The starting design was an antibody Fv for which modelling found no settled position on its target, a helix-turn-helix transcriptional regulator from Carnobacterium (possibly one domain of it). Nothing was tested at the bench, so all structures and effects on binding are predictions.

Target sequence: MIESFAEKVERRLSDKGMTNYFLAKKLGISPSYLSEILNGKKLAIEQRVKIAEYLEFKLEIADVRKPLNVKGKEVAR

Starting design: VH: EVQLVESGGGLVQPGGSLRLSCVASGFTFSDYGMNWVRQAPGKGLEWLSYISDDGSSIYYADSVKGRFTISRDNAKNSMYLQMNSLRAEDTAVYYCVRALGGFGSSFIYVFLKSWGQGTLVTVSS VL: DIVMTQSPLSLPVTPGEPASISCRSSQSLLELFFNLLDWYLQKPGQSPQLLIYLASIRASGVPDRFSGSGSGTDFTLKISRVEAEDVGVYYCMQGRLPRTFGQGTRLEIK

The predicted pose of the binder on its target:
Amino acid sequence: MIESFAEKVERRLSDKGMTNYFLAKKLGISPSYLSEILNGKKLAIEQRVKIAEYLEFKLEIADVRKPLNVKGKEVAR
Amino acid sequence: EVQLVESGGGLVQPGGSLRLSCVASGFTFSDYGMNWVRQAPGKGLEWLSYISDDGSSIYYADSVKGRFTISRDNAKNSMYLQMNSLRAEDTAVYYCVRALGGFGSSFIYVFLKSWGQGTLVTVSS
Amino acid sequence: DIVMTQSPLSLPVTPGEPASISCRSSQSLLELFFNLLDWYLQKPGQSPQLLIYLASIRASGVPDRFSGSGSGTDFTLKISRVEAEDVGVYYCMQGRLPRTFGQGTRLEIK
């Protein structure tokens, strides 16, 4: 089963006993901006890389690419 | 917190063999790829080898391919470097380095995030 | 193997002044969205430490006076205001396999 970026983040936060709020503070971003990244409203490639580095998980290509629609065009995730 | 402690360095004659160990603590060792990097006295850094978290992917620099073997034992939180057919140019401090990220077609990049203090290997007659 | 060439190899600086280090690769390091280029600092008597990864991203805990830029084959590390603690040897490393380092740039306080 392939874990989404958000699922990886939630699992690592749980493993480390951290909240989304604490993560946002450590990254120097607002909690609402972090929420938009995790729910797919914002791709924010550089932030995803920083999140993966901070939470120490493997960043995959799927985590930084927009999903394609049925016509092969990228869509927001 | 994160600690990587190398051991097994020493004086060895050319053509000899030596096995280095790296013991990890402060993190879940089996989740991370590991590297060996060396530095000859007064010289720059040279990457030598990588082993993936489960040991399924292994890579070597051309300078050591066929002579050195990387391995790991996740139950002992340990990584090893078996060095055979040693030469004078293998004289260096050898660093154990934790990778952050991964290798493979699905992974973007591997960072050399955490470094041990190094162990000295001297190859001399 | 990809050859990494750093310049200068020796960089004396006055405290408080900027510093710039160049790194050139023999092949493009651009892979999809990412330049596979890291910068490391080895302070006197210490193990190397990661400063910048993917050409421009500061590692956790690295001061914001360090910045990285560049794309393809040409990369630059800048220190906006050198401090005494920045003394050491700076290495670039390319992230393809096999990995290779530049020769190092020794930064010294003048």

HC and LC mark the binder's heavy and light chains, each numbered sequentially. Every mutant was built on and compared with the best design so far, the parent.

HC I108Y put a larger, aromatic side chain into CDR-H3, where the isoleucine had no assignable partner. The swap was predicted to be harmless but brought no gain, and was not kept. The tyrosine found no lasting hold on the target.

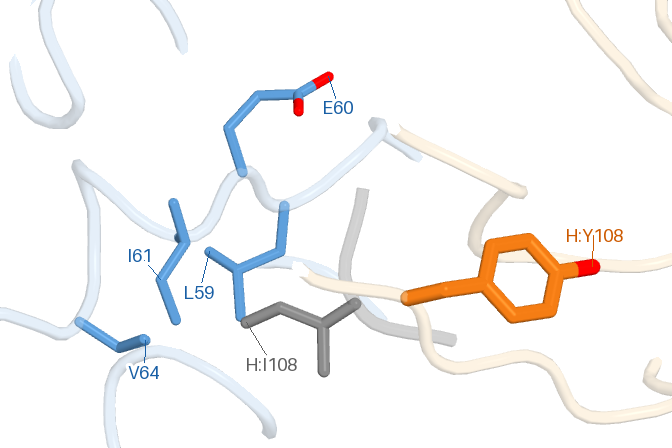
HC I108Y beside target L59, E60, I61 and V64, with the old side chain gray, the new one orange and target residues blue. Only one of the repeated predictions is pictured each time, with dashes for its possible hydrogen bonds; a bond that most other predictions lack is treated as absent in the text.

LC Y53D replaced a framework tyrosine, also without defined contacts, with a short acid. The modelled interface deteriorated. The binder remained unplaced, so no contact explained the decline.

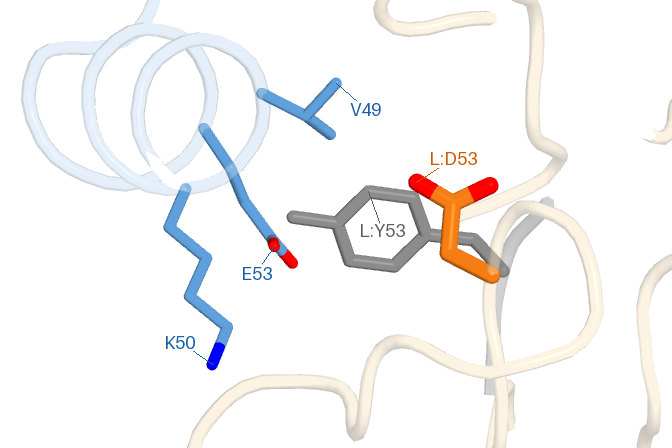
LC Y53D with target V49, K50 and E53.

LC S60Y enlarged a CDR-L2 serine that likewise had no known partner. The modelled interface improved greatly, and this mutant became the parent. The binder now had a defined pose, with the tyrosine lying against target K26 and Y54 and its backbone hydrogen-bonding to target E53. The ring probably supplied an anchor by covering these helical side chains.

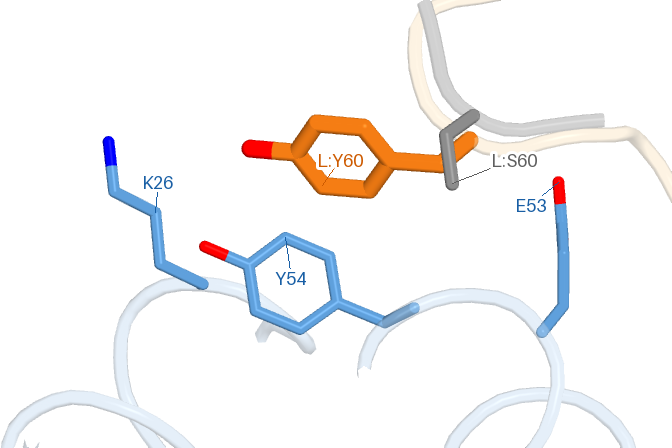
LC S60Y with target K26, E53 and Y54.

LC F34M changed a CDR-L1 phenylalanine that rested on target I45, V49 and V64. It was predicted to be very harmful. The pose was lost, suggesting that this hydrophobic patch needed a broad, rigid ring more than a flexible chain.

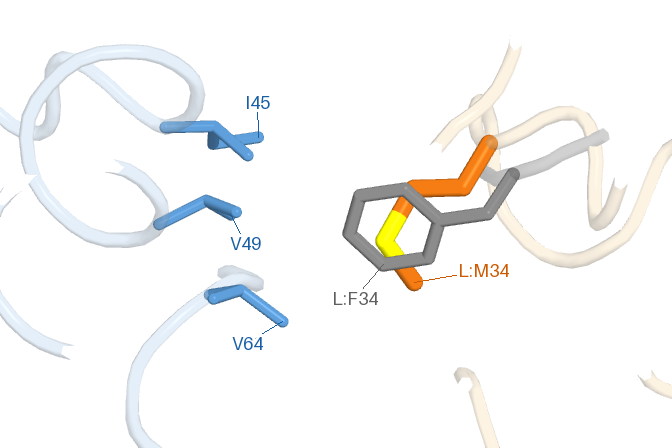
LC F34M with target I45, V49 and V64.

The next mutant combined HC L100Y + HC F103Y + LC F34P. In CDR-H3, the leucine had touched target E53 and E56 and the phenylalanine target L59 and I61, while LC F34 covered its hydrophobic patch. The modelled interface deteriorated sharply. No reliable pose remained; losing the LC F34 ring again was a plausible cause, though any of the swaps could have contributed.

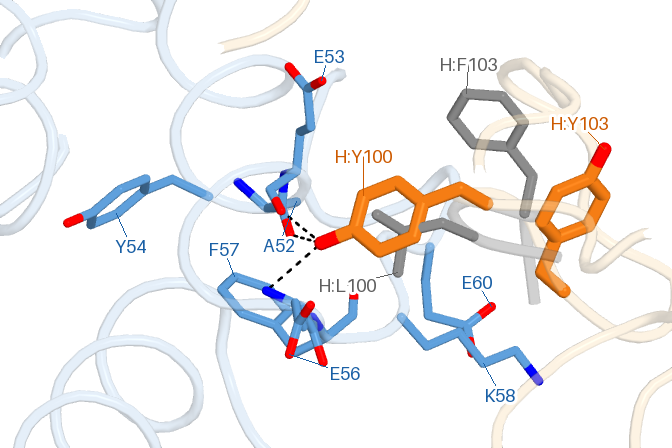
HC L100Y + HC F103Y near target E53, E56, F57, K58 and E60.

HC S106R lengthened a CDR-H3 serine that had no consistent contact. Predicted to be helpful, it was carried forward. The arginine lay along target E60 in a salt bridge, and its backbone bonded to that of target I61. HC F107 now met target E60, and HC I108 gained side-chain contact and a backbone hydrogen bond with target L59, while HC F103 left target L59 and I61. The charge pair probably helped align the two backbones.

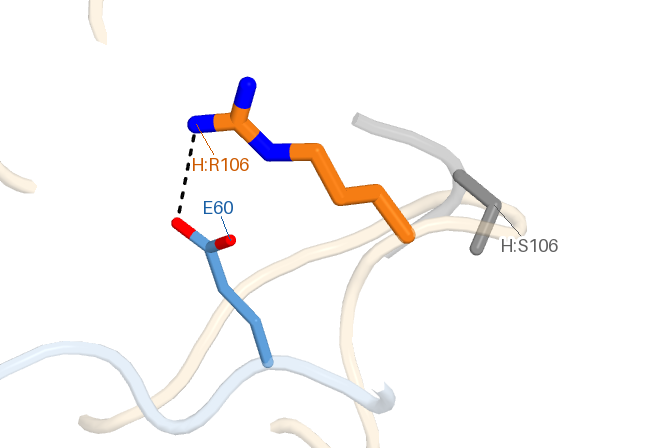
HC S106R with target E60, the old binder overlaid on the new pose.

HC R98K + HC S105I + LC Y60W altered a CDR-H3 arginine salt-bridged to target E56, a serine grazing target I61, and the tyrosine on target K26 and Y54. Together they were predicted to be very harmful. Yet all three positions kept their contacts, and the tryptophan added packing on target E53, as did HC L100. LC R58 gained a backbone bond to target K50, while HC R106 stopped lying against target E60. These shifts did not clearly explain so large a decline.

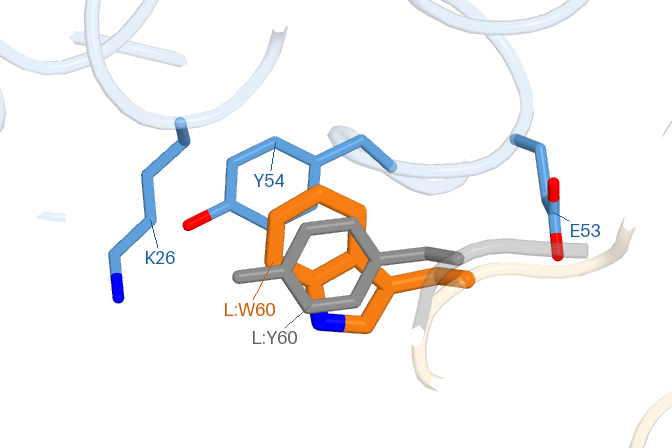
LC Y60W with target K26, E53 and Y54.

In HC G101E + LC F33Y + LC Y60L, the CDR-H3 glycine had brushed target K58, the CDR-L1 phenylalanine had skimmed target V64, and the tyrosine had covered target K26 and Y54. The modelled interface deteriorated badly. The glutamate only grazed target K58 and L59, the new tyrosine met target I45, and the leucine kept target E53 and Y54 but lost K26. HC R106 and HC I108 also lost packing on target E60 and L59, respectively. A smaller anchor and a disturbed CDR-H3 may both have counted.

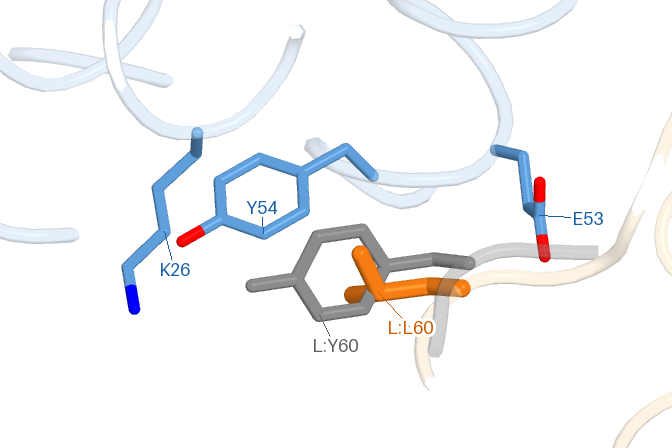
LC Y60L with target K26, E53 and Y54.

HC G101L + LC Y53K changed that same glycine beside target K58 and the framework tyrosine, which now lay on target V49 and E53 and hydrogen-bonded to the latter. The pair was predicted to be severely harmful. The binder lost its pose, even though lysine might have paired with target E53. Removing the ring or crowding the glycine's position could each have been responsible.

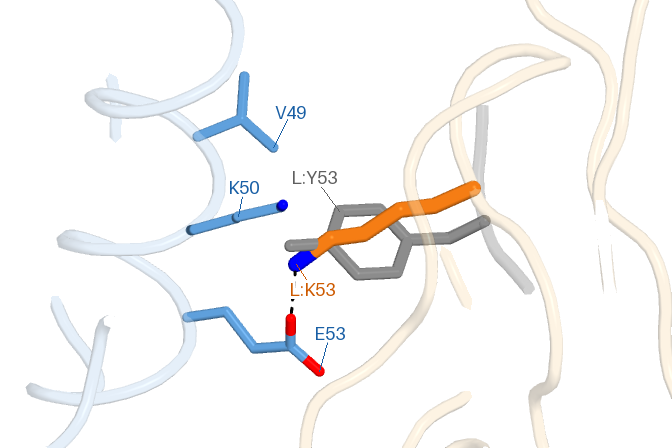
LC Y53K with target V49, K50 and E53.

HC D31E + HC Y32F made two conservative swaps in CDR-H1. The aspartate's backbone had hydrogen-bonded to target K58, and the tyrosine had bonded to the backbone of target E56. The modelled interface improved, giving a new parent. The glutamate formed a salt bridge with target R12, probably thanks to its extra reach, and the phenylalanine settled against target E56. Neither swap was tried alone.

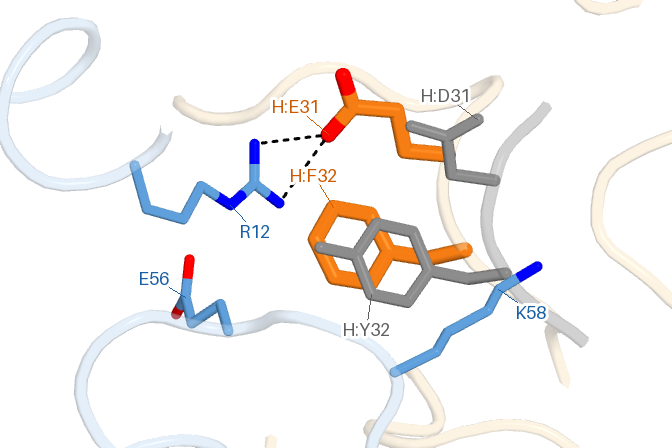
HC D31E + HC Y32F with target R12, E56 and K58.

LC Y60S restored the original serine in place of the ring on target K26 and Y54. This reversal was predicted to be harmful. The serine kept the backbone bond to target E53 and added another hydrogen bond to it, and HC K113 moved against that glutamate. The pose survived, but these contacts apparently could not replace the aromatic packing.

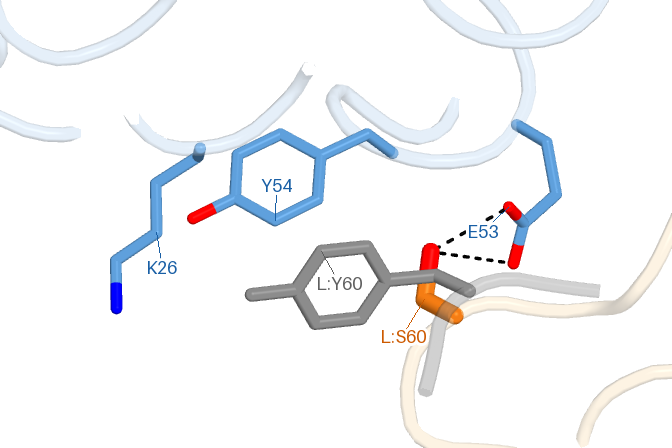
LC Y60S with target K26, E53 and Y54.

HC F107Y added a hydroxyl to a CDR-H3 ring lying on target K58 and E60. The modelled interface was essentially unchanged, and the parent stayed. The tyrosine touched the same residues, with no apparent partner for its hydroxyl.

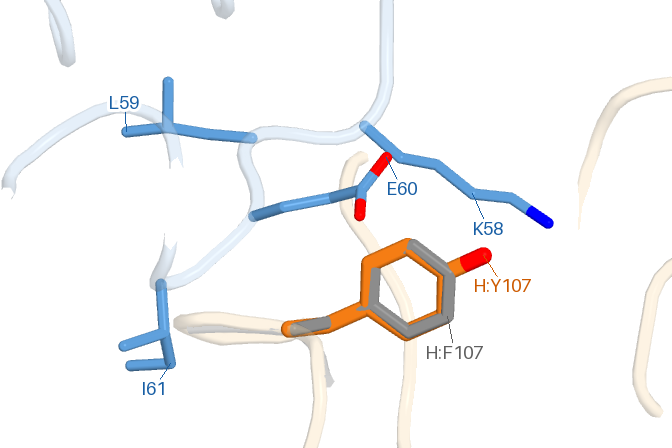
HC F107Y with target K58, L59, E60 and I61.

HC R98N put a short, neutral side chain in place of the arginine paired with target E56. The predicted effect was very harmful. Asparagine made no stable contact, and HC I108 lost its backbone bond to target L59. New contacts from HC L100 to target F57 and from HC K113 to the backbone of target E53 did not compensate. The salt bridge had probably helped position CDR-H3 as well.

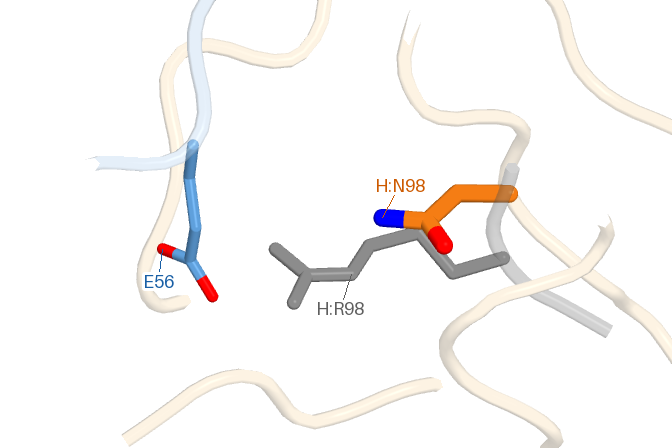
HC R98N with target E56.

LC L32F enlarged a CDR-L1 leucine that touched target I61. It was predicted to be harmless, with no advantage over the parent, and was set aside. The ring kept that contact and reached target R65, but the extra surface seemed to matter little.

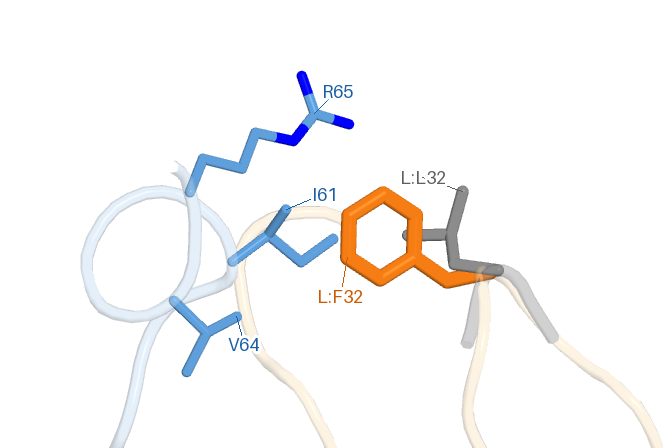
LC L32F with target I61, V64 and R65.

HC R98K + HC L100I altered two residues that met target E56, the arginine by a salt bridge and the leucine by packing. The modelled interface deteriorated. Both contacts persisted and LC F33 gained one with target I45, so the cause was unclear. Lysine's smaller charged group or isoleucine's earlier branch may have fitted less well.

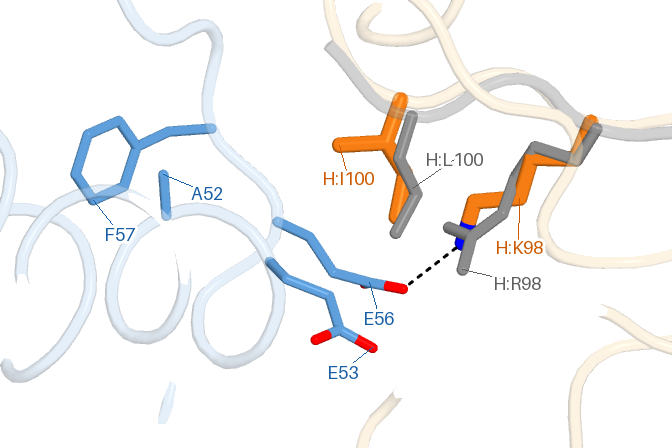
HC R98K + HC L100I with target A52, E53, E56 and F57.

HC F107Y + HC I108V + HC K113Y changed three CDR-H3 residues. The phenylalanine had rested on target K58 and E60; the isoleucine had touched target L59, E60, I61 and V64, with a backbone bond to L59; and the lysine had formed a salt bridge with target E53. The combination was predicted to be helpful and became the parent. HC Y107 kept its contacts, and the valine gave up only target V64. HC Y113 both lay against and hydrogen-bonded to target E53, which HC F111 no longer touched. Since HC F107Y alone had made no difference, the gain probably involved one or both of the other swaps.

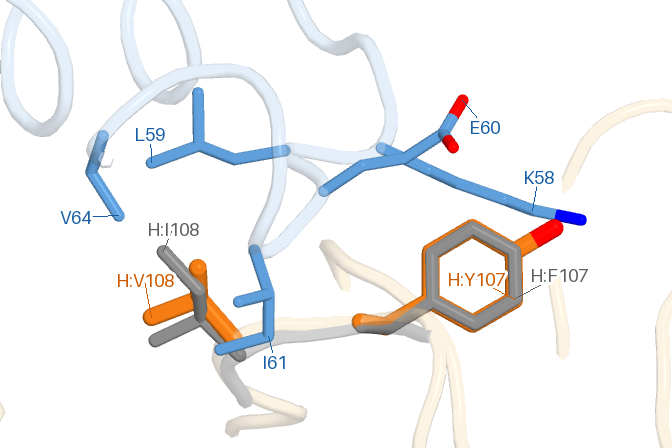
HC F107Y + HC I108V with target K58, L59, E60, I61 and V64.

HC Y109V + LC L32F shrank a CDR-H3 tyrosine on target L59 and enlarged the leucine on target I61. The modelled interface held about level, and the mutant was not adopted. The valine had no steady partner, while the new ring and LC F34 both met target I61. Some CDR-H3 packing on target E56 and E60 disappeared, and LC R58 approached the like-charged target K50. Gains and losses may have cancelled.

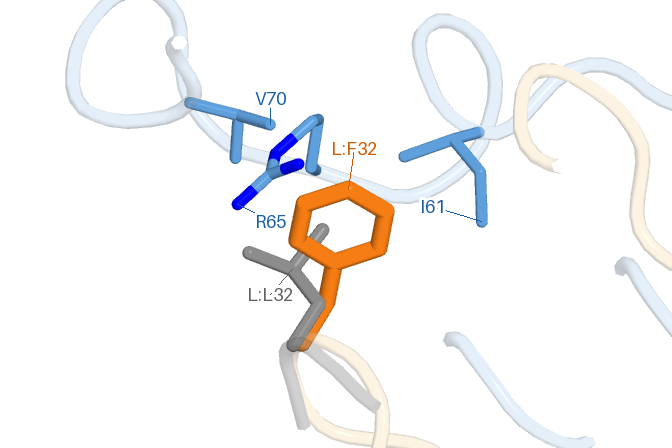
LC L32F with target I61, R65 and V70, the old binder overlaid on the new pose.

HC E31D + HC F32Y + HC G102K reverted the CDR-H1 residues contacting target R12 and E56, and replaced a CDR-H3 glycine that just reached target K58. The modelled interface deteriorated steeply, and the binder no longer had a definite position. The original CDR-H1 had supported a pose in earlier parents, which cast suspicion on the lysine placed near target K58, although that swap was never isolated.

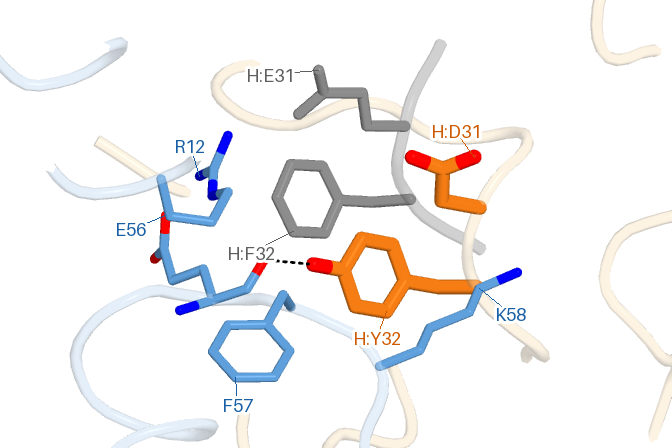
HC E31D + HC F32Y with target R12, E56, F57 and K58.

The best design overall carried HC D31E + HC Y32F + HC S106R + HC F107Y + HC I108V + HC K113Y + LC S60Y. Its modelled interface was well defined and greatly improved over the start.

Final design: VH: EVQLVESGGGLVQPGGSLRLSCVASGFTFSEFGMNWVRQAPGKGLEWLSYISDDGSSIYYADSVKGRFTISRDNAKNSMYLQMNSLRAEDTAVYYCVRALGGFGSRYVYVFLYSWGQGTLVTVSS VL: DIVMTQSPLSLPVTPGEPASISCRSSQSLLELFFNLLDWYLQKPGQSPQLLIYLASIRAYGVPDRFSGSGSGTDFTLKISRVEAEDVGVYYCMQGRLPRTFGQGTRLEIK

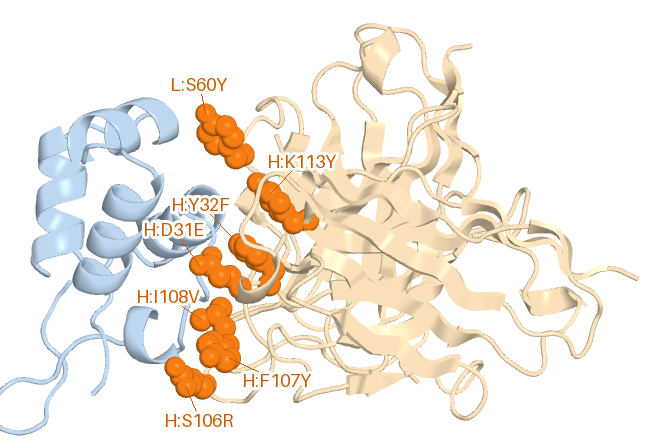
The final complex, with the target pale blue, the binder pale orange and side chains that differ from the start as orange spheres.

On the target's helices, the predictions favored aromatic cover: phenylalanine at LC 34 over target I45, V49 and V64, and tyrosine at LC 60 against target Y54. Target E53 suited tyrosines at LC 53 and HC 113, which could both pack and hydrogen-bond.

Along the target's loop, they favored arginines at HC 98 and HC 106 for target E56 and E60, and backbone pairing from HC 108 and HC 106 to target L59 and I61. A small hydrophobic residue at HC 108 and either phenylalanine or tyrosine at HC 107 fitted there. Acids at HC 31 and HC 53 met target R12 and K58.

The predictions argued against removing the rings at LC 34, LC 53 or LC 60, or the charge at HC 98. Mutants with lysine at HC 98, tryptophan at LC 60, or side chains in place of HC G101 or HC G102 also fared poorly, though those swaps were only seen in combinations.